The target was a ComEA family DNA-binding protein from Chromohalobacter, possibly a single domain of it.

Target sequence: MSVVESTGSKSAGSECVNINKATLKRLDELPHIGPARAEAVINARPYQGVEGLTRVSGIGPSRLEDIKASGMVCSL

Starting antibody Fv: VH: EVQLVESGPALVKPTQTLTLTCSFSGFSASAPRTGVSWIRQPPGKALEWLALINLGAFLEYITYSSSLKTRLTISKDTSKSQVVLTMTNMDPVDTATYYCARTTVGKSIRSYYFDLWGRGTLVTVSS VL: QPVLTQPPSASGTPGQRVTISCSGSSSNIGSNGVSWYQQVPGTAPKLLIYGNSNRPSGVPDRFSGSKSATSASLAISGLQSEDEADYYCAAKDSSGSNELVFGGGTKLTVL

Co-folded model of the target and the binder:
Amino acid sequence: MSVVESTGSKSAGSECVNINKATLKRLDELPHIGPARAEAVINARPYQGVEGLTRVSGIGPSRLEDIKASGMVCSL
Amino acid sequence: EVQLVESGPALVKPTQTLTLTCSFSGFSASAPRTGVSWIRQPPGKALEWLALINLGAFLEYITYSSSLKTRLTISKDTSKSQVVLTMTNMDPVDTATYYCARTTVGKSIRSYYFDLWGRGTLVTVSS
Amino acid sequence: QPVLTQPPSASGTPGQRVTISCSGSSSNIGSNGVSWYQQVPGTAPKLLIYGNSNRPSGVPDRFSGSKSATSASLAISGLQSEDEADYYCAAKDSSGSNELVFGGGTKLTVL
């Protein structure tokens, strides 16, 4: 993970992870999501809300909370 | 310089609502895997976590201490680099030093940790 | 009572190794990473350990953390007088609405 500049903020608006459109590489950056799980996320598309991620093996309610808390996911 | 600073009243009366502001600087108000927590410590007693809000600009995430959730509201103002906590119906047992702390959400280990703390502000609740 | 249990006090002499335990359950320490904090009296807490065993920059390597099952341990080797402080463990608790919990704290006395 690259270091964020200490004096400025990057706009998170151009960089959010859209779980319906994001590349495998972008999905891999989310908590609890490695390459294999990122493929499973793609295979279970489309999602009507972030809560749909619980259809993916290994993403239960608690891990979904961590993904939400990361602040990386787009609103759907 | 990276810091968080708590501000608010030093004294409140029982039943009043406490409003605390955490002003932070030196890090992004929209950084990924970053949030702000409020934590309190009654004199001579243990730390108690109160609430967390993420700083991401997209999907907002808030969680509260289950024992206090009906009394707490946390919010953020990204343009001011501020996080605000309100706590209703204050009681003398709520007398404590209140801290805000930067909270990091770990990627590969299910961990949340407080890597930067404000100096704290003492709030006394006295009738 | 705190969800995570720590001994209320510990002591040692300079140069000794001391350990501070933190007992939890499957829903917190058993499932989630542990962090440790040092609080010198009159000051804010400072992060010592995160993710069970990682030290942030600036924390001496004589501080180490470990976890086994539902318990965590902070070890301080080569004890020094400035290590006299309160120590807290913390973890996420996943048993209900996800919340963060602290241990009750351990007061470490040197000599």

No design was tested at the bench, and all structures and effects on binding were predicted by a model. Each chain is numbered sequentially, with H: and L: marking the antibody's heavy and light chains and target residues left unprefixed.

## Variant 1

The starting design, serving as the template, received H:Phe58→Lys + H:Leu59→Lys + H:Arg110→Pro. In CDR-H2, H:Phe58 had rested against Cys16, while H:Leu59 had contacted Val50 and Lys68 and paired backbones with Val73. In CDR-H3, H:Arg110 had touched His32, hydrogen-bonded to Ser62 and formed a salt bridge with Asp66, close to the like-charged Arg63.

Carrying these mutations, the antibody was predicted to bind much as the template did, and they were not retained. H:Lys58 found no stable partner, H:Lys59 only grazed Ser75, and H:Pro110 kept just the His32 contact. Either the lost interactions mattered little, or opposing effects cancelled.

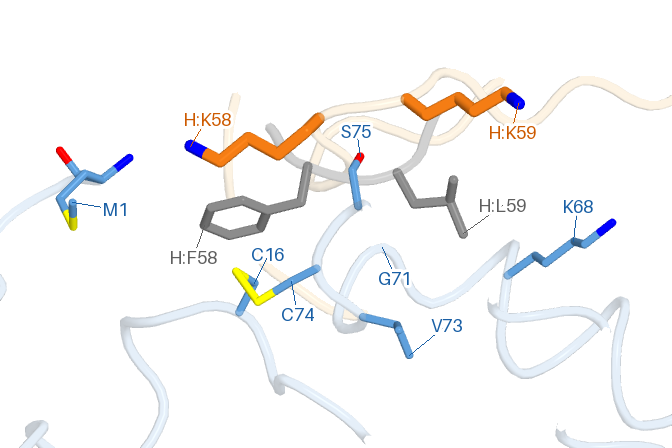
H:Phe58→Lys + H:Leu59→Lys near Cys16, Lys68 and Val73 to Ser75, with old side chains gray, new ones orange and target residues blue. Throughout, dashed lines are the polar contacts of just the one model drawn; some don't hold up in repeat predictions, and the text doesn't count them.

## Variant 2

H:Arg33→Asp + H:Phe58→Leu altered the Cys16 contact together with a CDR-H1 arginine that had hydrogen-bonded to the backbones of Glu29 and Ser70 and lain against Met72.

Predicted engagement of the target waned sharply, and no reliable binding mode emerged. Aspartate lacks arginine's reach and side-chain donors and would bring negative charge toward Glu29, although the leucine may have shared the blame.

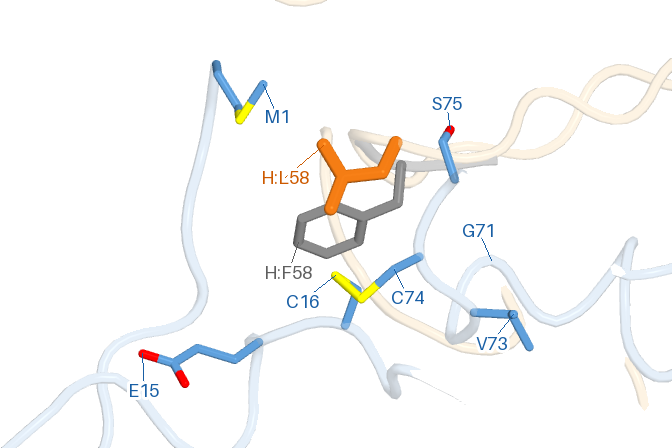
H:Phe58→Leu beside Cys16 and Val73 to Ser75.

## Variant 3

H:Ser30→Asn + H:Phe58→Lys combined a CDR-H1 position that had no lasting target contact with the ring adjoining Cys16.

Under these mutations, the modelled interface became neither stronger nor weaker. H:Asn30 remained unengaged, H:Lys58 bonded through its backbone to Ser75, and H:Pro32 lost touch with Met72. The phenylalanine ring thus appeared dispensable.

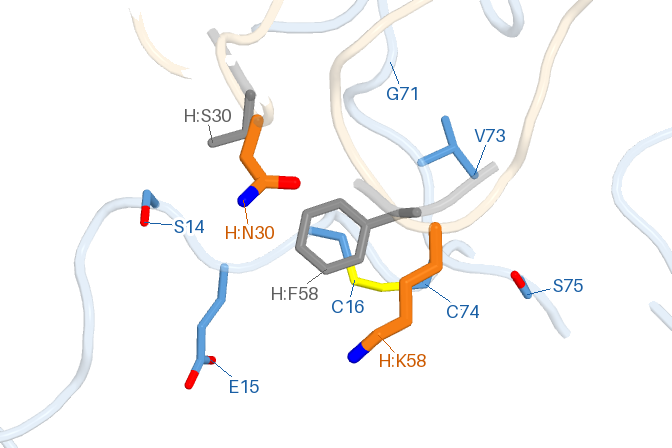
H:Ser30→Asn + H:Phe58→Lys, shown with Cys16 and Val73 to Ser75.

## Variant 4

H:Ser30→Val + H:Tyr112→Arg changed the same unengaged serine and a CDR-H3 tyrosine that had hydrogen-bonded to Asp66 and leaned on Asp66 and Ala69.

The antibody formed a predicted interaction that roughly matched the template's. H:Val30 made no stable contact, H:Arg112 formed a salt bridge with Asp66, and H:Val105 also reached that aspartate, while H:Arg33 left Met72. Charge pairing may have compensated for the missing ring.

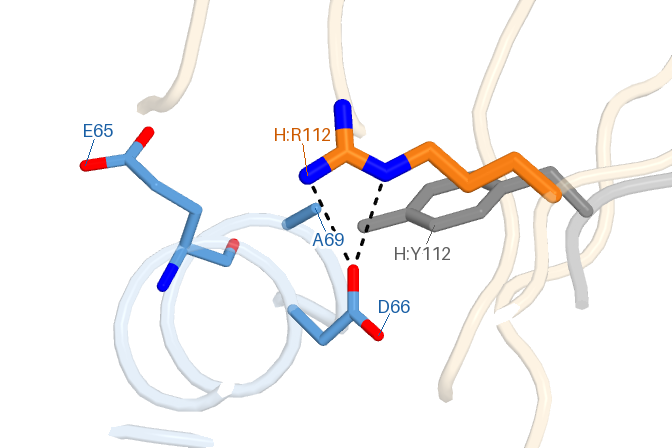
H:Tyr112→Arg beside Glu65, Asp66 and Ala69.

## Variant 5

H:Tyr61→Leu replaced a CDR-H2 tyrosine that had lain across the helical residues Glu65, Lys68 and Ala69 and hydrogen-bonded to Glu65.

The antibody's computed hold on the target was weaker, and the complex could not be placed with confidence. Leucine preserved hydrophobicity but offered neither a flat face nor a hydroxyl, suggesting that this helix required more than a nonpolar neighbour.

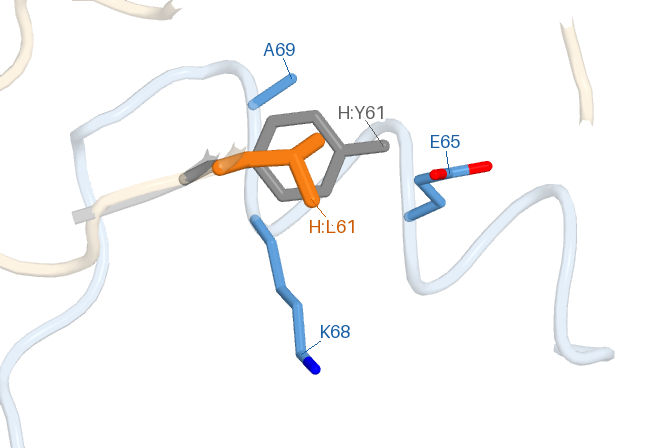
H:Tyr61→Leu beside Glu65, Lys68 and Ala69.

## Variant 6

The next mutations were H:Arg33→Tyr + H:Asn54→His + H:Phe58→Leu. H:Arg33 had spanned Glu29, Ser70 and Met72, and H:Phe58 had met Cys16. H:Asn54, in CDR-H2, had hydrogen-bonded to the Lys68 backbone and touched Ala69.

Applied together, they yielded a far looser predicted binder with no dependable docking geometry. Rigid rings may have been unable to reproduce the bonds from arginine and asparagine to the target backbone, but no single mutation could be held responsible.

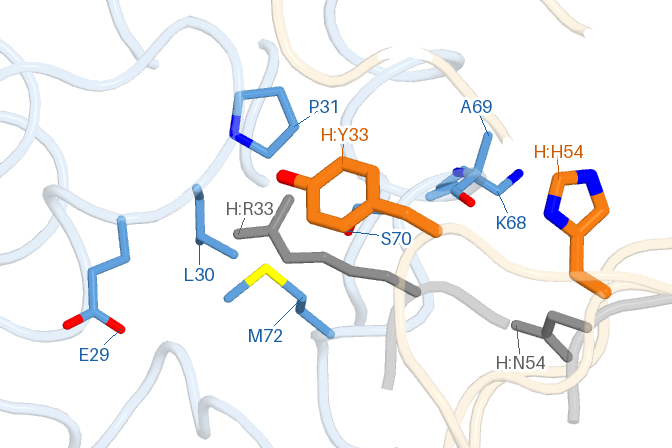
H:Arg33→Tyr + H:Asn54→His near Glu29, Lys68, Ala69, Ser70 and Met72.

## Variant 7

H:Phe58→Trp + H:Gly106→Arg enlarged the ring beside Cys16 and added a side chain where CDR-H3 had only brushed Pro31.

Carrying this pair, the antibody was expected to be no different a binder from the template. H:Trp58 covered Glu15 and Cys16 and bonded through its backbone to Ser75. H:Arg106 still merely skimmed Pro31, while H:Lys107 gained a salt bridge with Asp28. These added contacts did not explain the lack of change.

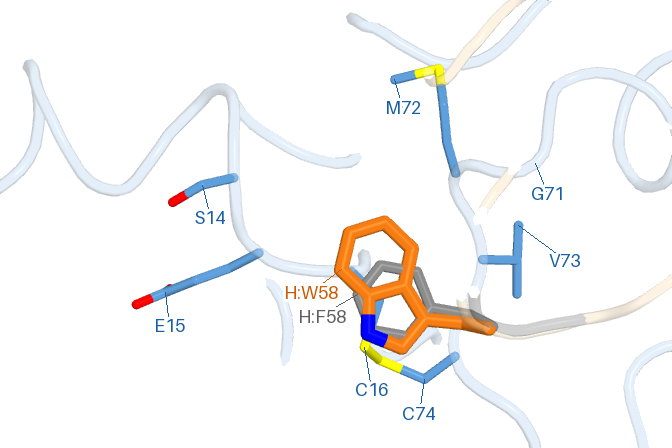
H:Phe58→Trp beside Glu15, Cys16, Val73 and Cys74.

## Variant 8

H:Ser28→Ala + H:Asn54→Arg + L:Asn98→Asp involved both chains. H:Ser28 had made no persistent contact, H:Asn54 had engaged the Lys68 backbone and Ala69, and L:Asn98, in CDR-L3, had hydrogen-bonded to Ser62 and touched Glu65.

Modelled engagement fell steeply, leaving the binding mode unresolved. Arginine may have been too long for the asparagine's site and repelled by Lys68, while aspartate would have faced the acidic Glu65. Either could have caused the loss.

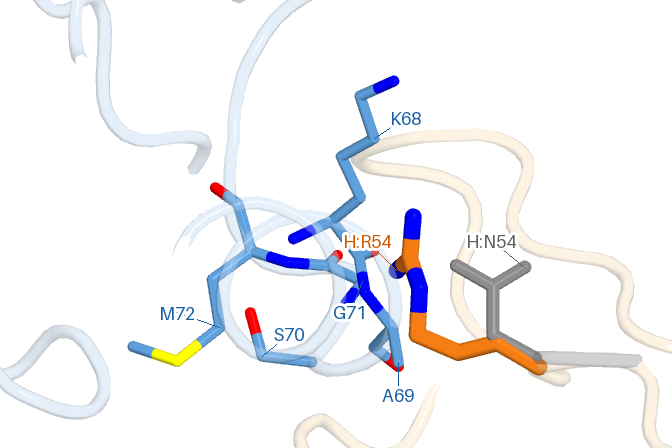
H:Asn54→Arg near Lys68 to Met72, with the variant laid onto the template's pose.

## Variant 9

H:Phe27→Leu + H:Tyr61→Leu changed a CDR-H1 residue without stable target contacts and the tyrosine covering Glu65, Lys68 and Ala69.

Under this pair, the predicted interface became much weaker, with no trustworthy arrangement of the partners. The decline exceeded that of H:Tyr61→Leu alone, so H:Phe27 may have helped indirectly, perhaps by supporting the shape of its loop.

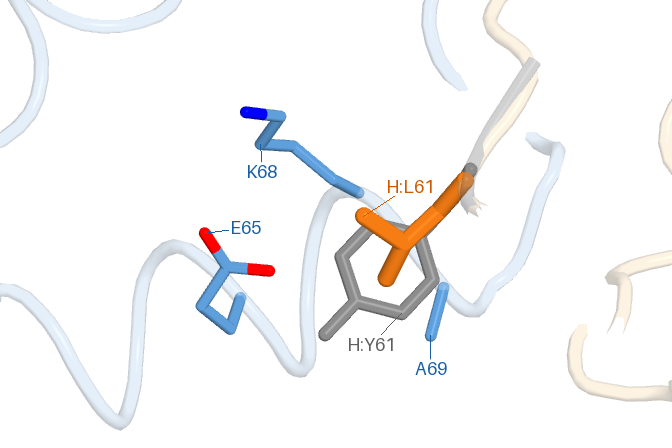
H:Tyr61→Leu with Glu65, Lys68 and Ala69.

## Variant 10

L:Asn98→Gly removed the side chain that had bonded to Ser62 and rested against Glu65.

The resulting antibody formed a computed interaction on a par with the template's. Glycine made no lasting contact, which implied that the asparagine contributed little, possibly because other residues also served Ser62.

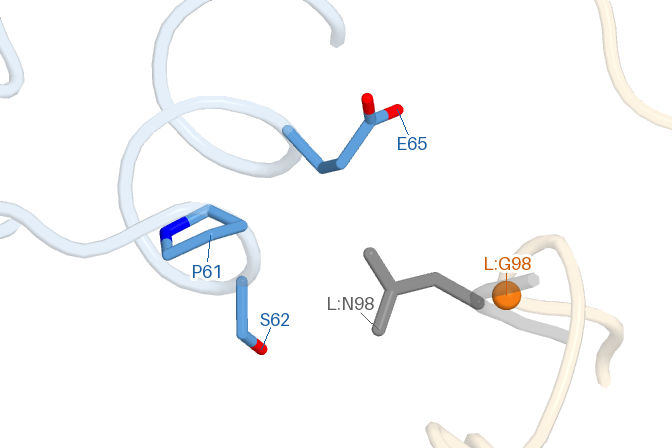
L:Asn98→Gly near Pro61, Ser62 and Glu65.

## Variant 11

H:Tyr61→Thr put a small hydroxyl-bearing residue in place of the ring that had covered Glu65, Lys68 and Ala69 and bonded to Glu65.

In this variant, the predicted hold on the target was weaker and the docking uncertain. Since neither leucine nor threonine had sufficed, the position probably depended on tyrosine's reach and broad aromatic surface.

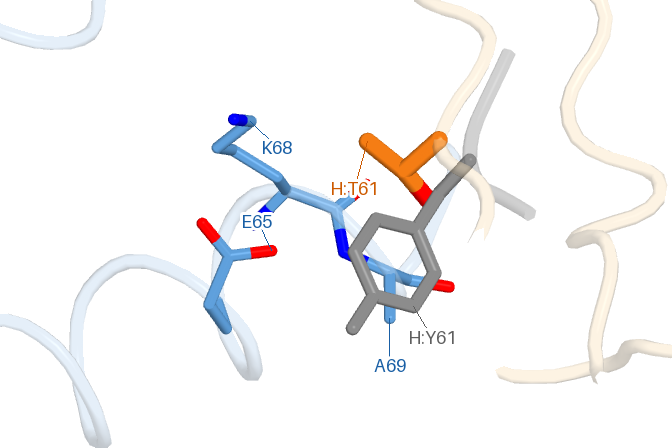
H:Tyr61→Thr beside Glu65, Lys68 and Ala69.

## Variant 12

H:Tyr112→Thr shortened the residue that had bonded to Asp66 and contacted Asp66 and Ala69.

This mutation yielded a predicted binder about equivalent to the template. Threonine scarcely reached Asp66, but H:Val105 met that residue, H:Arg33 touched Pro31 and H:Lys107 bonded to the Leu30 backbone. H:Arg33 lost Glu29 and Met72, and H:Arg110 lost Ser62. As with arginine here, the neighbours seemed able to adjust to the tyrosine's absence.

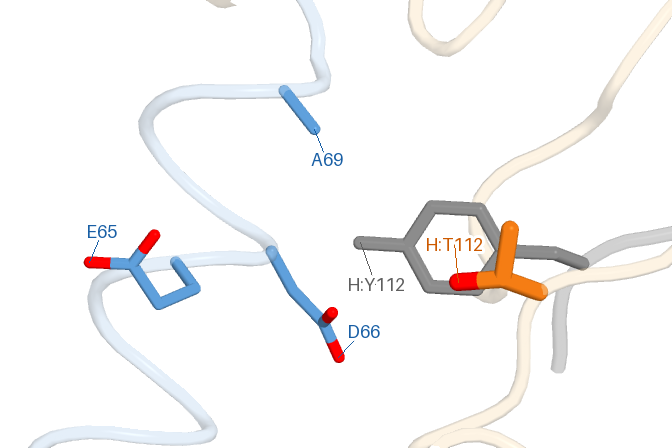
H:Tyr112→Thr beside Glu65, Asp66 and Ala69.

## Variant 13

H:Phe58→Gln + H:Val105→Ile changed the ring against Cys16 and a CDR-H3 valine against Ala69.

Carrying both, the antibody was predicted to be a stronger binder, and it became the template. H:Gln58 contacted Cys16, Cys74 and Ser75 and hydrogen-bonded to the Ser75 backbone, while H:Ile105 stayed on Ala69. H:Leu59 traded Lys68 and its Val73 backbone bond for Cys74 and Ser75, H:Ala57 paired backbones with Gly71, and H:Pro32 left Met72. A flexible amide plausibly suited the exposed backbone of the C-terminal loop, though the larger isoleucine may also have helped.

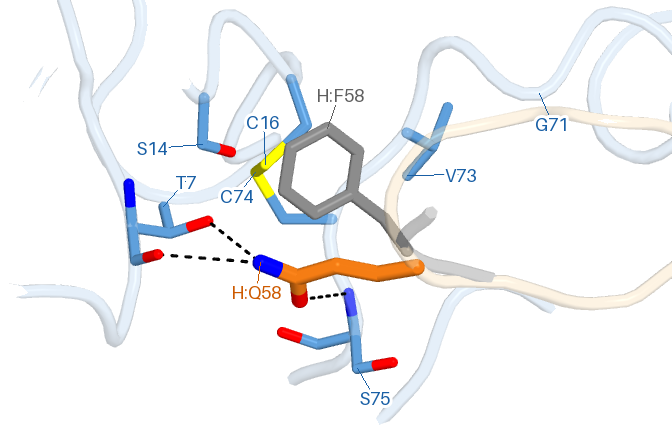
H:Phe58→Gln beside Cys16 and Val73 to Ser75.

## Variant 14

H:Asn54→Ser + H:Gly56→Leu + H:Leu59→Phe all lay in CDR-H2. The asparagine had engaged Lys68 and Ala69, the glycine had lightly touched Gly71, and the leucine had nestled against Val50 and Val73 to Ser75.

Predicted engagement dropped far below the new template's, and no credible complex was obtained. Serine may have fallen short of the Lys68 backbone, or the bulkier residues may have crowded the target's loop. Every variant that replaced H:Asn54 fared poorly, but always alongside other mutations.

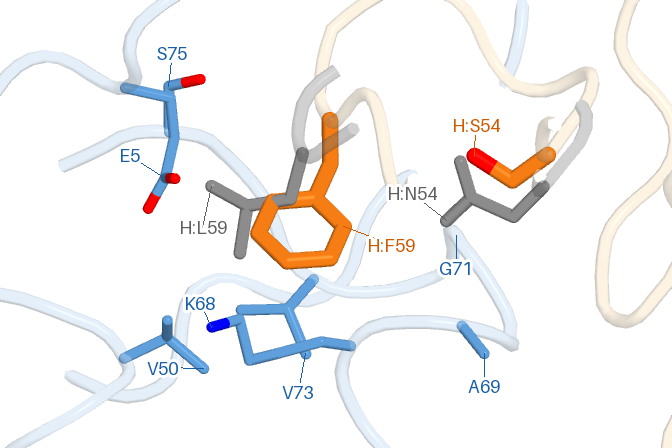
H:Asn54→Ser + H:Leu59→Phe near Val50, Lys68, Ala69, Val73 and Ser75.

## Variant 15

H:Arg110→Pro was applied alone, replacing the arginine that had touched His32, bonded to Ser62 and paired with Asp66.

Under this mutation, the modelled interface became stronger, and the variant was adopted as the template. Proline retained only His32, and L:Asn98 gained hydrogen bonds to Ser62, while H:Ala57 lost its Gly71 bond and H:Gln58 eased away from Ser75. Proline may have stiffened CDR-H3 at little cost, since L:Lys92 also paired with Asp66. In variant 1, the accompanying lysines or the different template might have masked this benefit.

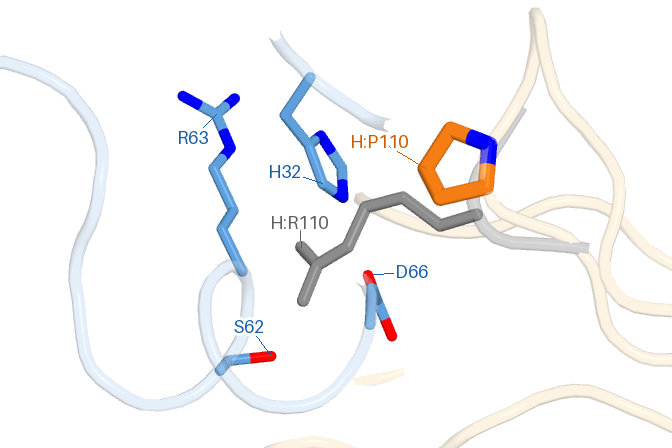
H:Arg110→Pro near His32, Ser62, Arg63 and Asp66.

## Variant 16

In H:Gly35→Leu + L:Lys92→Arg + L:Glu99→Tyr, neither the CDR-H1 glycine nor the CDR-L3 glutamate had made a stable target contact. L:Lys92 had bonded to Ser62 and formed a salt bridge with Asp66.

The antibody formed a predicted interaction stronger than the template's, and all three mutations were carried forward. H:Leu35 reached Ala69, L:Arg92 kept the lysine's interactions and added the Ser62 backbone, and L:Tyr99 lay against Glu65 and bonded to Asp66. H:Arg33 gained Pro31 and H:Ile105 gained Ser70, whereas H:Lys107 left Glu29, and L:Ser94 and L:Asn98 gave up bonds to Ser62. Filling space over Ala69 and removing a carboxylate near an acidic patch were both plausible causes, but they were not separated.

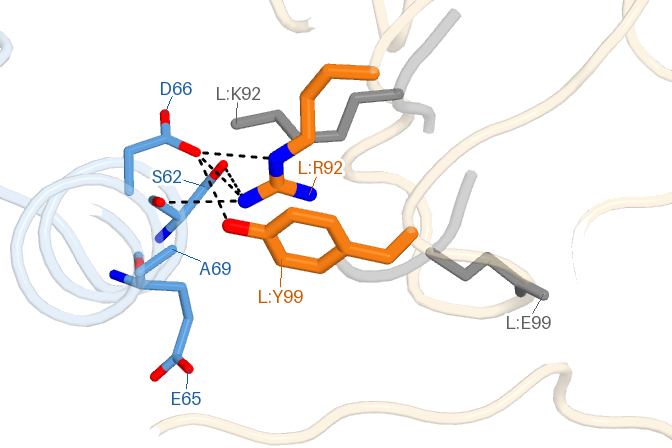
L:Lys92→Arg + L:Glu99→Tyr beside Ser62, Glu65, Asp66 and Ala69.

## Variant 17

H:Gln58→Leu replaced the amide that had contacted Cys16, Cys74 and Ser75 and bonded to the Ser75 backbone.

The antibody's predicted hold was weaker, so glutamine was retained. Leucine touched only Ser75 and could offer no side-chain hydrogen bond. This supported a role for glutamine in variant 13, and suggested that leucine might have contributed to the losses in variants 2 and 6.

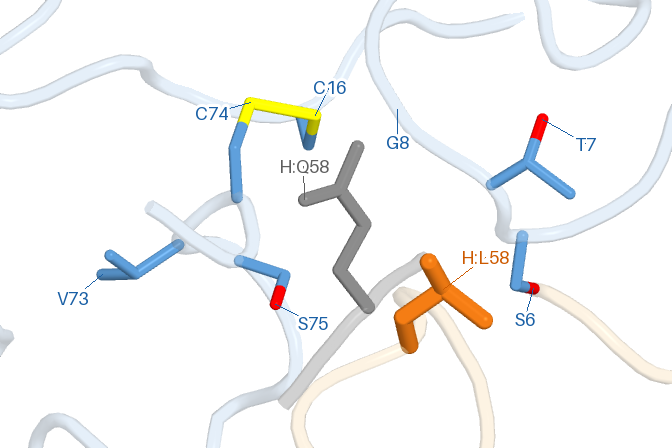
H:Gln58→Leu near Cys16 and Val73 to Ser75.

## The resulting design

Variant 16 was the best design overall, with a confidently modelled interface and far stronger predicted binding than the start. It carried H:Gly35→Leu + H:Phe58→Gln + H:Val105→Ile + H:Arg110→Pro + L:Lys92→Arg + L:Glu99→Tyr.

Final sequence: VH: EVQLVESGPALVKPTQTLTLTCSFSGFSASAPRTLVSWIRQPPGKALEWLALINLGAQLEYITYSSSLKTRLTISKDTSKSQVVLTMTNMDPVDTATYYCARTTIGKSIPSYYFDLWGRGTLVTVSS VL: QPVLTQPPSASGTPGQRVTISCSGSSSNIGSNGVSWYQQVPGTAPKLLIYGNSNRPSGVPDRFSGSKSATSASLAISGLQSEDEADYYCAARDSSGSNYLVFGGGTKLTVL

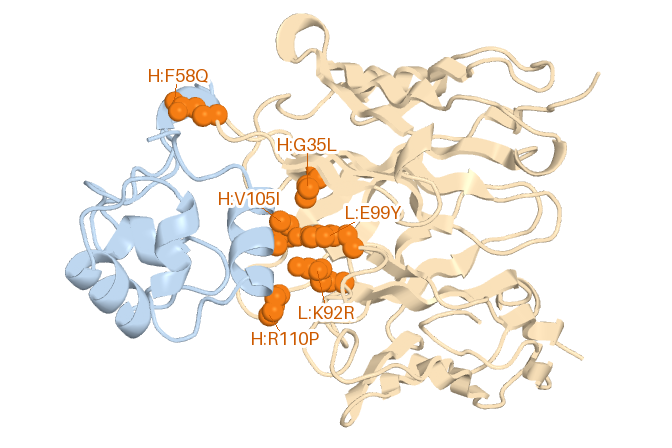
The whole final complex, with the target pale blue, the antibody pale orange and side chains differing from the start as orange spheres.

## What the predictions favored

The modelled interface centred on the helical stretch from Ser62 to Ser70. The predictions favored tyrosine at H:61 across Glu65, Lys68 and Ala69, with the aliphatic H:Leu35 and H:Ile105 also enclosing Ala69. Ser62 and the acidic Glu65 and Asp66 suited hydrogen-bond donors and positive charge, as supplied by L:Arg92, L:Tyr99 and H:Tyr112. Beside His32, however, proline at H:110 was preferred to arginine.

Exposed target backbone suited polar side chains of appropriate length: H:Gln58 at Ser75, H:Asn54 at Lys68 and H:Arg33 at Glu29. The last two appeared worth preserving, although neither was mutated alone. H:Leu59 supplied nonpolar contact with Val50 and the C-terminal loop, while H:30, H:112 and L:98 tolerated the neutral or basic replacements tried.

The predictions argued most directly against smaller, nonaromatic residues at H:61 and leucine at H:58. More tentatively, they disfavored acidic residues facing Glu29 or Glu65, and added bulk at H:54, H:56 and H:59.